# Mutating a nanobody against UmuD

The target was the SOS response protein UmuD from Acetobacteraceae.

Target sequence: MGSYTGGNTTGFVSPAGDSLEGPIDLSEILDLRRPSRYPVRVAGDALASRGILSGDILIADAATPPAPGKVAVVMLAGDVLVAQLAWRNGQWQLLSGRAGTEPLPVEGDDAEIWAVITGLVRTQV

Starting nanobody, numbered sequentially along the chain: QLQLVESGGGLVQAGGSMRLSCAASRNVDIFIVGWHRQAPGKQRELVAKIFPPFTSYADSVKGRFTISRDNTKNTVYLQMNSLKVEDTAVYYCAAQQEIDGPSYWGQGTQVTVSS

The predicted pose of the binder on its target:
């Protein structure tokens, strides 16, 4: 027993003998039980500047409101894209991470923001 | 490799209805699946796309066409109502597993709407 005395929550305090956090649970960390969250695979390197690489799995959330600086899944002109969002001059713009690429304005109903990216899983490093 | 086979096309009178089927060789639950069409002498255009829970439609078909998916049959459907002569085209099913990745295409099914 030594110097430790149990009796309440103090019995759970110790890095060596306490597992309050438990094992790492990726489904809980990524909040995958939420019905609004979906894994989405990406190819190419359009957002490499944001650390998103070909083969990554992104966690998309349809219930998270879009906001400037967020990465989103966007339906634009028949294509499903992943882009970083910016708000400029009263409208959304889609930013690519590729050098020399201009922001793409989103006017009216030209695009649909489907979901915001909330996490990333990379299975091959 | 994913293979897609369209069926259900044919001749229909204007105002009629038709349902197209896109049978996939494997499960497409995590795929972005769409229907495209190409009329003679025109560019291929998107008709509808499904990536549950999301769907999207071309303006020309909104309210008339419905895309849906039956995962138990690995099949994506396009229900086409209130058909118009301008809907005449070859209809293609396409699927994409990764955003910005390669698309898999079917061989197409002809839809002809007569006046």
């Amino acid at each position: 027993m030594g110097s430790y005395t149990g009796g309440n929550t103090t019995g759970f305090v110790s890095p060596a003998g306490d597992s309050l956090e438990g094992p790492i649970d990726l489904s809980e960390i990524l909040d995958l039980r939420r019905p609004s969250r979906y894994p989405v695979r990406v190819a190419g390197d359009a957002l490499a500047s944001r650390g998103i690489l070909s083969g990554d799995i992104l966690i998309a959330d349809a219930a998270t409101p879009p906001a400037p600086g967020k990465v989103a899944v966007v339906m634009l002109a028949g294509d499903v894209l992943v882009a970083q969002l910016a708000w400029r001059n009263g409208q959304w713009q889609l930013l690519s991470g590729r050098a020399g690429t201009e922001p793409l304005p989103v006017e009216g109903d030209d695009a649909e923001i489907w979901a915001v990216i909330t996490g990333l899983v990379r299975t091959q490093v | 490799q994913l293979q897609l086979v369209e069926s259900g096309g044919g001749l229909v009178q204007a105002g009629g209805s038709m349902r197209l089927s896109c049978a996939a060789s494997r499960n497409v639950d995590i795929f972005i699946v769409g229907w495209h069409r190409q009329a003679p002498g025109k560019q291929r255009e998107l008709v509808a796309k499904i990536f549950p829970p999301f769907t999207s439609y071309a303006d020309s078909v909104k309210g008339r066409f419905t895309i849906s998916r039956d995962n138990t049959k690995n099949t994506v459907y396009l229900q086409m109502n209130s058909l118009k002569v301008e809907d005449t085209a070859v209809y293609y099913c396409a699927a994409q597993q990764e955003i910005d990745g390669p698309s898999y295409w079917g061989q197409g099914t002809q839809v002809t709407v007569s006046s």

Every structure and binding outcome described here was predicted by computation, and none was measured.

## D100N

Asp100, in the nanobody's CDR3, only grazed the target's Ala43 and Ala46. Changing it to asparagine was predicted to be neutral, so the starting design remained the incumbent. Asn100 made only glancing contacts too, suggesting that the charge mattered little. Elsewhere, binder Ser56 lost its hydrogen bond to target Glu112.

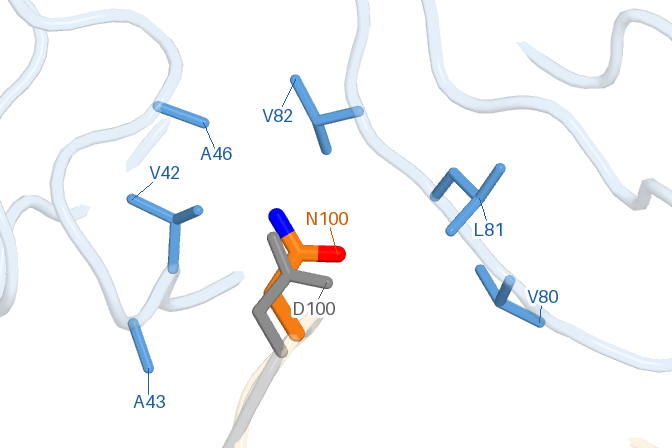
D100N near target Val42, Ala43, Ala46 and Val80 to Val82, with the old side chain gray, the new one orange and target residues blue. The close-ups each come from a single predicted structure, whose polar contacts are dashed; a bond that most other predictions lack is treated as absent in the text.

## S56R

Ser56 in CDR2 lay against target Met75 and hydrogen-bonded to Glu112. With arginine there, predicted affinity decreased, and the mutant was dropped. Arg56 kept the Met75 contact and formed a salt bridge with Glu112, which perhaps could not repay the cost of ordering and desolvating a long, charged side chain.

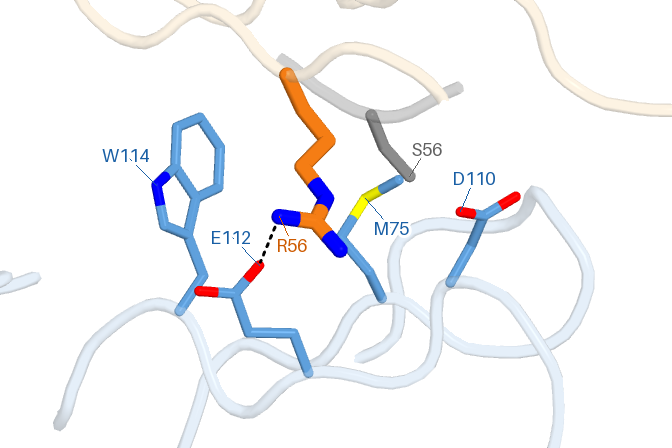
S56R with target Met75, Asp110, Glu112 and Trp114.

## I32F and G101L

This mutant enlarged both Ile32 in CDR1, which rested on target Val80, and Gly101 in CDR3, which brushed Ala43. The pair was expected to reduce affinity sharply and was discarded. No reliable binding mode emerged. Crowding or lost loop flexibility was plausible, but neither mutation could be singled out.

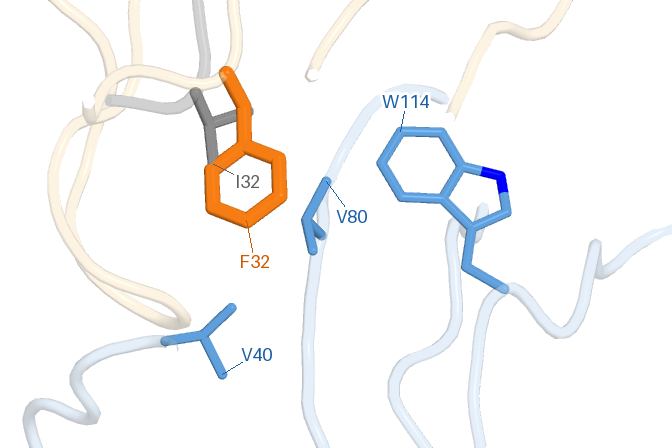
The I32F site with target Val40, Val80 and Trp114.

## D100I

Binder Asp100, at the fringe of target Ala43 and Ala46, became isoleucine. This was predicted to be strongly deleterious, and the incumbent stood. The complex could not be modelled with confidence. Since aspartate had touched so little, the likely trouble was a bulky, β-branched residue that the loop could not accommodate.

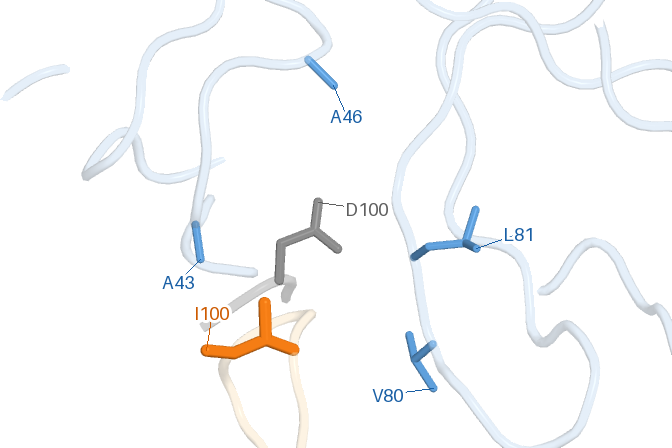
D100I beside target Ala43, Ala46, Val80 and Leu81.

## D100G

Glycine removed the same Asp100 side chain from beside target Ala43 and Ala46. Predicted affinity increased, and this mutant became the incumbent. Gly100 merely skimmed Ala43, so contacts did not explain the gain. CDR3 may need a backbone turn that is easy for glycine, tolerable for aspartate and asparagine, and strained for isoleucine.

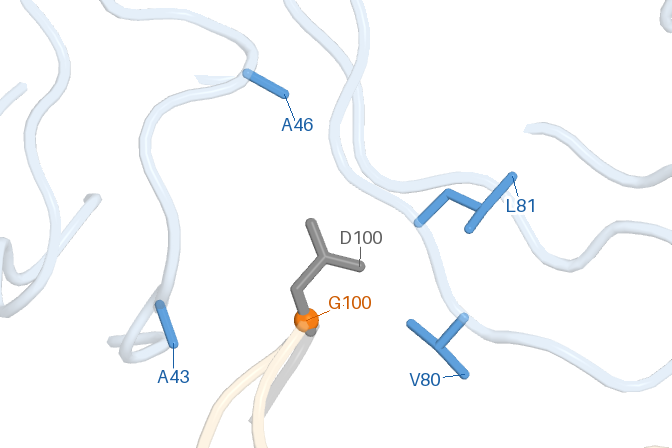
D100G beside target Ala43, Ala46, Val80 and Leu81.

## S56T

Threonine added a methyl group to binder Ser56, which in this incumbent leaned on target Met75. Predicted affinity was essentially unchanged, and serine stayed. Thr56 also reached target Trp114, but binder Lys49 lost contact with Met75 and binder Ile99 with Val73, possibly cancelling any benefit.

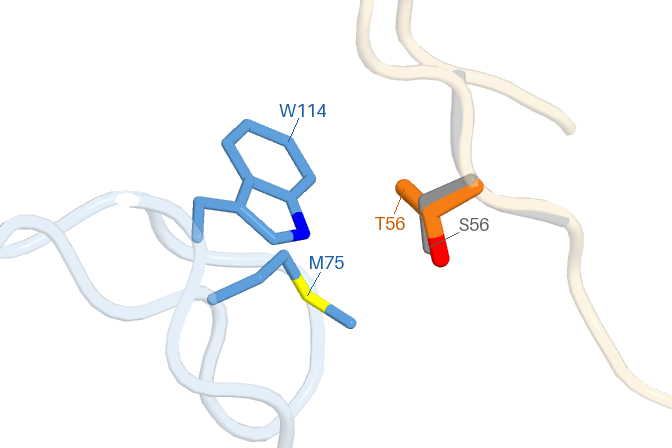
S56T with target Met75 and Trp114.

## I99Q

Ile99 in CDR3 nestled among target Val40, Val73, Val80, Leu81 and Val82, while its backbone hydrogen-bonded to those of Arg41 and Ala43. Glutamine here was expected to hurt badly and was rejected. The mutant had no convincing docked arrangement, probably because a polar amide suited this aliphatic patch poorly.

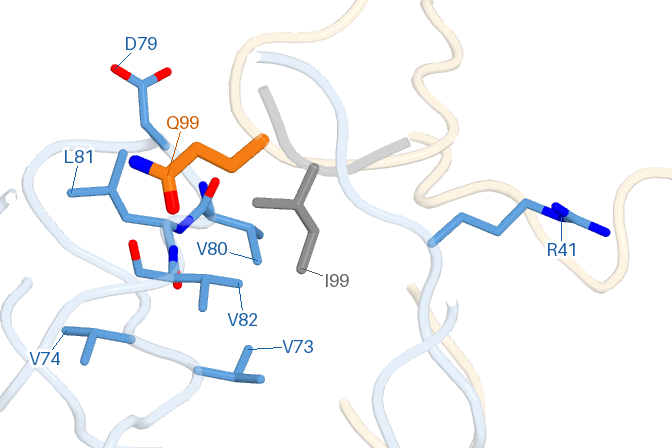
I99Q overlaid on the earlier design's pose, among target Arg41, Val73, Val80, Leu81 and Val82.

## K49R

Lys49 in CDR2 lay along target Met75 and hydrogen-bonded to the backbone of Gly78. Substituting arginine was predicted to be deleterious, so lysine was retained. Arg49 preserved the hydrogen bond but lost the Met75 contact. Lysine's slimmer chain seemed better able to do both jobs.

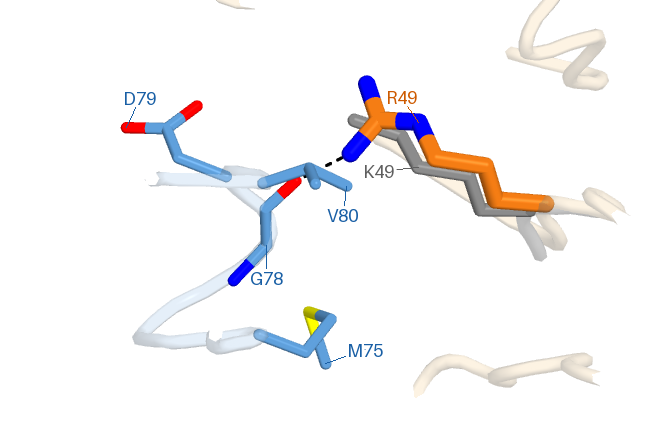
K49R with target Met75, Gly78, Asp79 and Val80.

## F51W and P53I

Two CDR2 residues changed together: Phe51, which contacted target Val40 and Trp114, and Pro53, which sat on Tyr38. The combination was expected to enhance affinity and became the incumbent. Trp51 kept the old contacts and extended to Tyr38 and Val73. Ile53 stayed on Tyr38, now joined by binder Pro52. The larger indole plausibly covered this hydrophobic surface better, though replacing Pro53 could also have contributed.

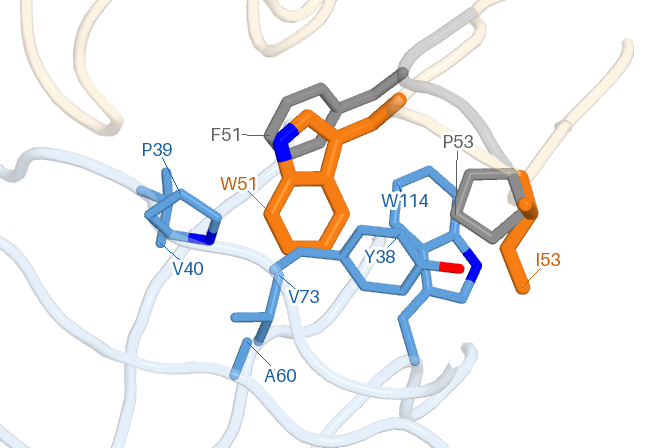
F51W and P53I against target Tyr38, Val40, Val73 and Trp114.

## I32L

Ile32, the CDR1 residue on target Val80, was exchanged for its isomer leucine. The mutation was predicted to be neutral and was not kept. Leu32 touched the same valine, suggesting that branching mattered little at this size.

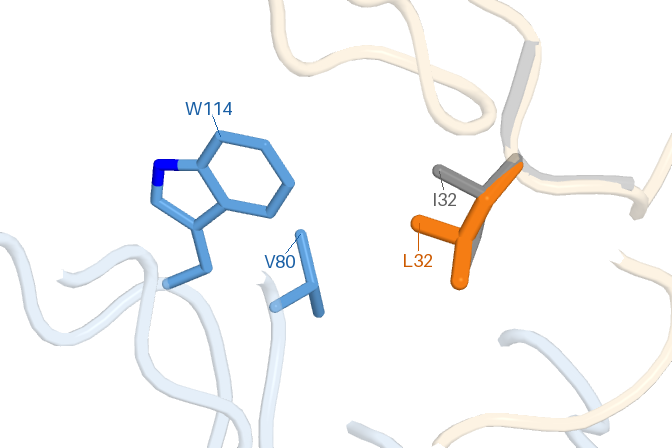
I32L with target Val80 and Trp114.

## W51I

Binder Trp51 spanned target Tyr38, Val40, Val73 and Trp114. Shrinking it to isoleucine decreased predicted affinity, and tryptophan stayed. Ile51 held only Tyr38 and Trp114. Binder Ile30 gained packing and a backbone hydrogen bond with Tyr38, while binder Ser56 left Met75. Isoleucine was probably too small to reach the valines.

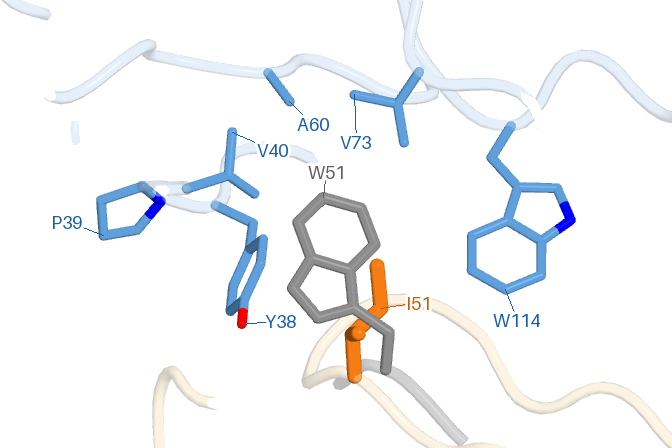
W51I against target Tyr38, Val40, Val73 and Trp114.

## P52A

Pro52 in CDR2 rested against target Tyr38. Alanine in its place was predicted to be beneficial and was carried forward. Ala52 maintained that contact, and neighbouring Trp51 now also reached target Ala115. Removing the proline ring may have let the loop seat the indole more snugly.

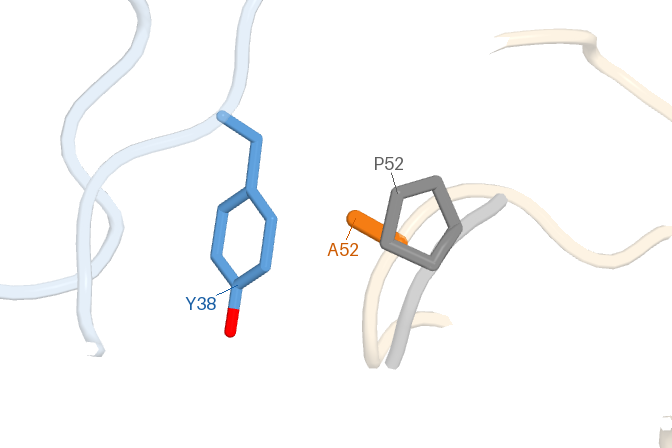
P52A beside target Tyr38.

## I99P

Proline replaced binder Ile99, which still occupied the target's aliphatic patch and paired with the backbone of Arg41 and Ala43. Predicted affinity decreased steeply, leaving the incumbent in place. Pro99 retained the packing except at Val73, but the backbone hydrogen bonds vanished and binder Glu98 lost target Val42. Proline lacks an amide hydrogen and restricts the chain, so disrupted backbone pairing was the likely cause.

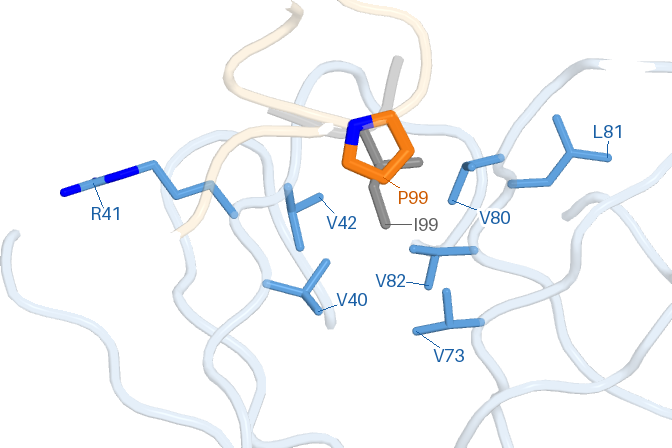
I99P among target Val40, Arg41, Val42, Val73 and Val80 to Val82.

## V28I

Val28 in CDR1 had no persistent contact with the target. Isoleucine was expected neither to help nor to hurt, and valine remained. Ile28 also stayed clear of the interface, which presumably explained the indifference.

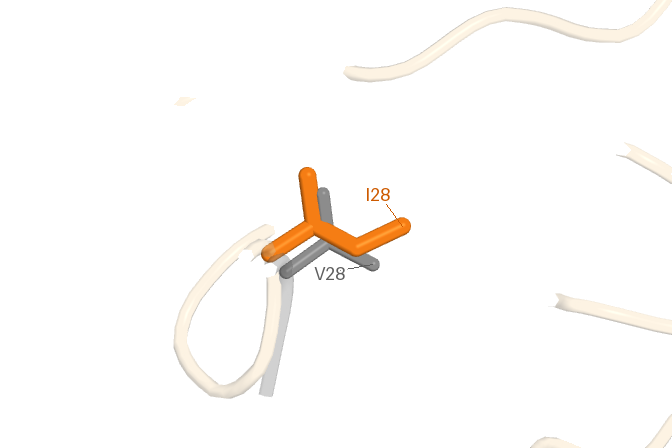
V28I, with no target residue near enough to be drawn.

## I53A and F54G

This mutant trimmed Ile53, on target Tyr38, and its CDR2 neighbour Phe54, on target Ala62, Trp114 and Ala115. Together the mutations were predicted to be severely deleterious and were set aside. Ala53 still touched Tyr38, but Gly54 made no lasting contact.

The surrounding binder residues shifted too. Lys49 traded its Gly78 hydrogen bond for contact with Val80, Ala52 gained a backbone hydrogen bond to Tyr38, and Ser56 reached Trp114, while Trp51 lost Tyr38 and Glu98 lost Val42. Losing the phenyl ring and loosening the loop was a plausible cause, although the mutations were not tested separately.

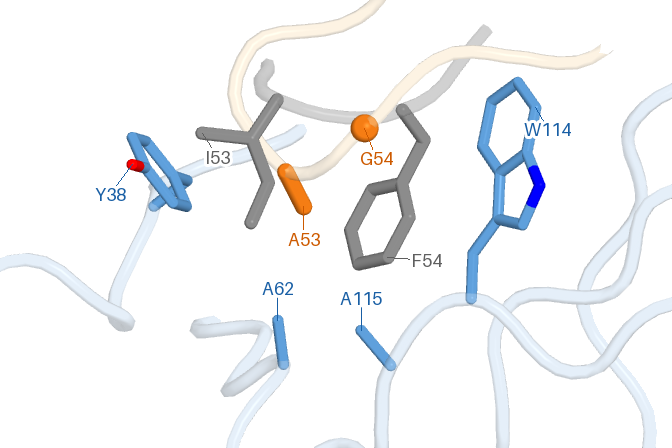
I53A and F54G with target Tyr38, Ala62, Trp114 and Ala115.

## W51R

Arginine replaced binder Trp51, which covered target Tyr38, Val40, Ala60, Val73, Trp114 and Ala115. It was expected to reduce affinity greatly and was not adopted. The nanobody could no longer be placed reliably, probably because this nonpolar surface offered no partner for a buried charge.

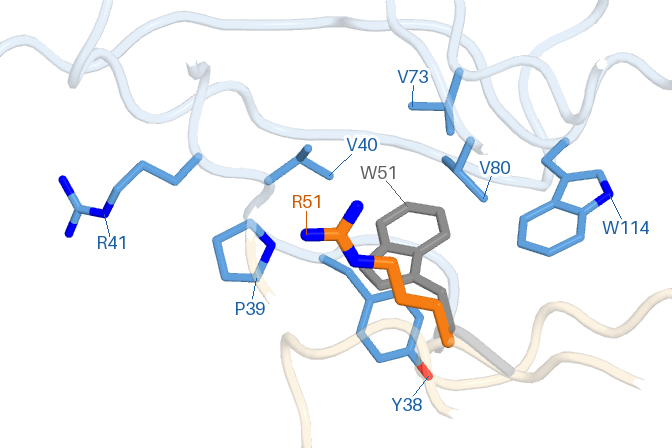
W51R among target Tyr38, Val40, Arg41, Val73 and Trp114.

## The resulting design and what UmuD wanted

The best design carried F51W, P52A, P53I and D100G. Its predicted affinity was far higher than that of the starting nanobody, and its interface was modelled with confidence.

Final sequence: QLQLVESGGGLVQAGGSMRLSCAASRNVDIFIVGWHRQAPGKQRELVAKIWAIFTSYADSVKGRFTISRDNTKNTVYLQMNSLKVEDTAVYYCAAQQEIGGPSYWGQGTQVTVSS

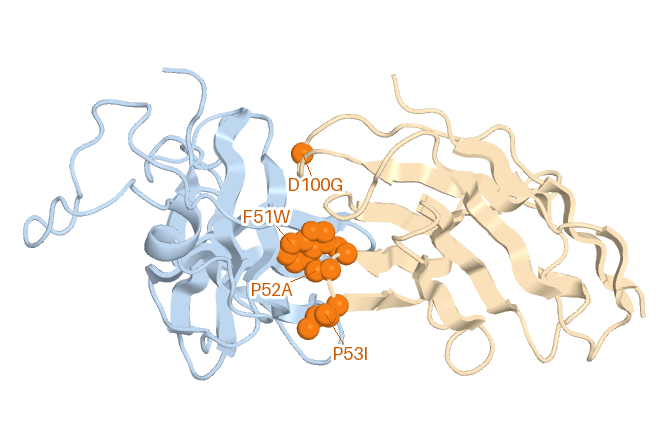
The final complex, with the target pale blue, the nanobody pale orange and the mutated side chains as orange spheres.

The predictions favored hydrophobic coverage of UmuD's strands, combined with backbone pairing. In CDR3, that meant isoleucine at 99, with a nonpolar side chain among the target's valines and a backbone free to bond with Arg41 and Ala43, followed by glycine at 100. In CDR2, it meant tryptophan at 51 across target Val40, Val73 and Trp114, with Ala52 and Ile53 on Tyr38 and probably the ring of Phe54 on Trp114.

Around that core, the models preferred lysine at binder position 49, a small hydroxyl-bearing residue at 56, and isoleucine or leucine at 32. They argued against arginine at 49, 51 or 56, isoleucine at 51 or 100, glutamine or proline at 99, enlarging 32 and 101 together, and trimming 53 and 54 together.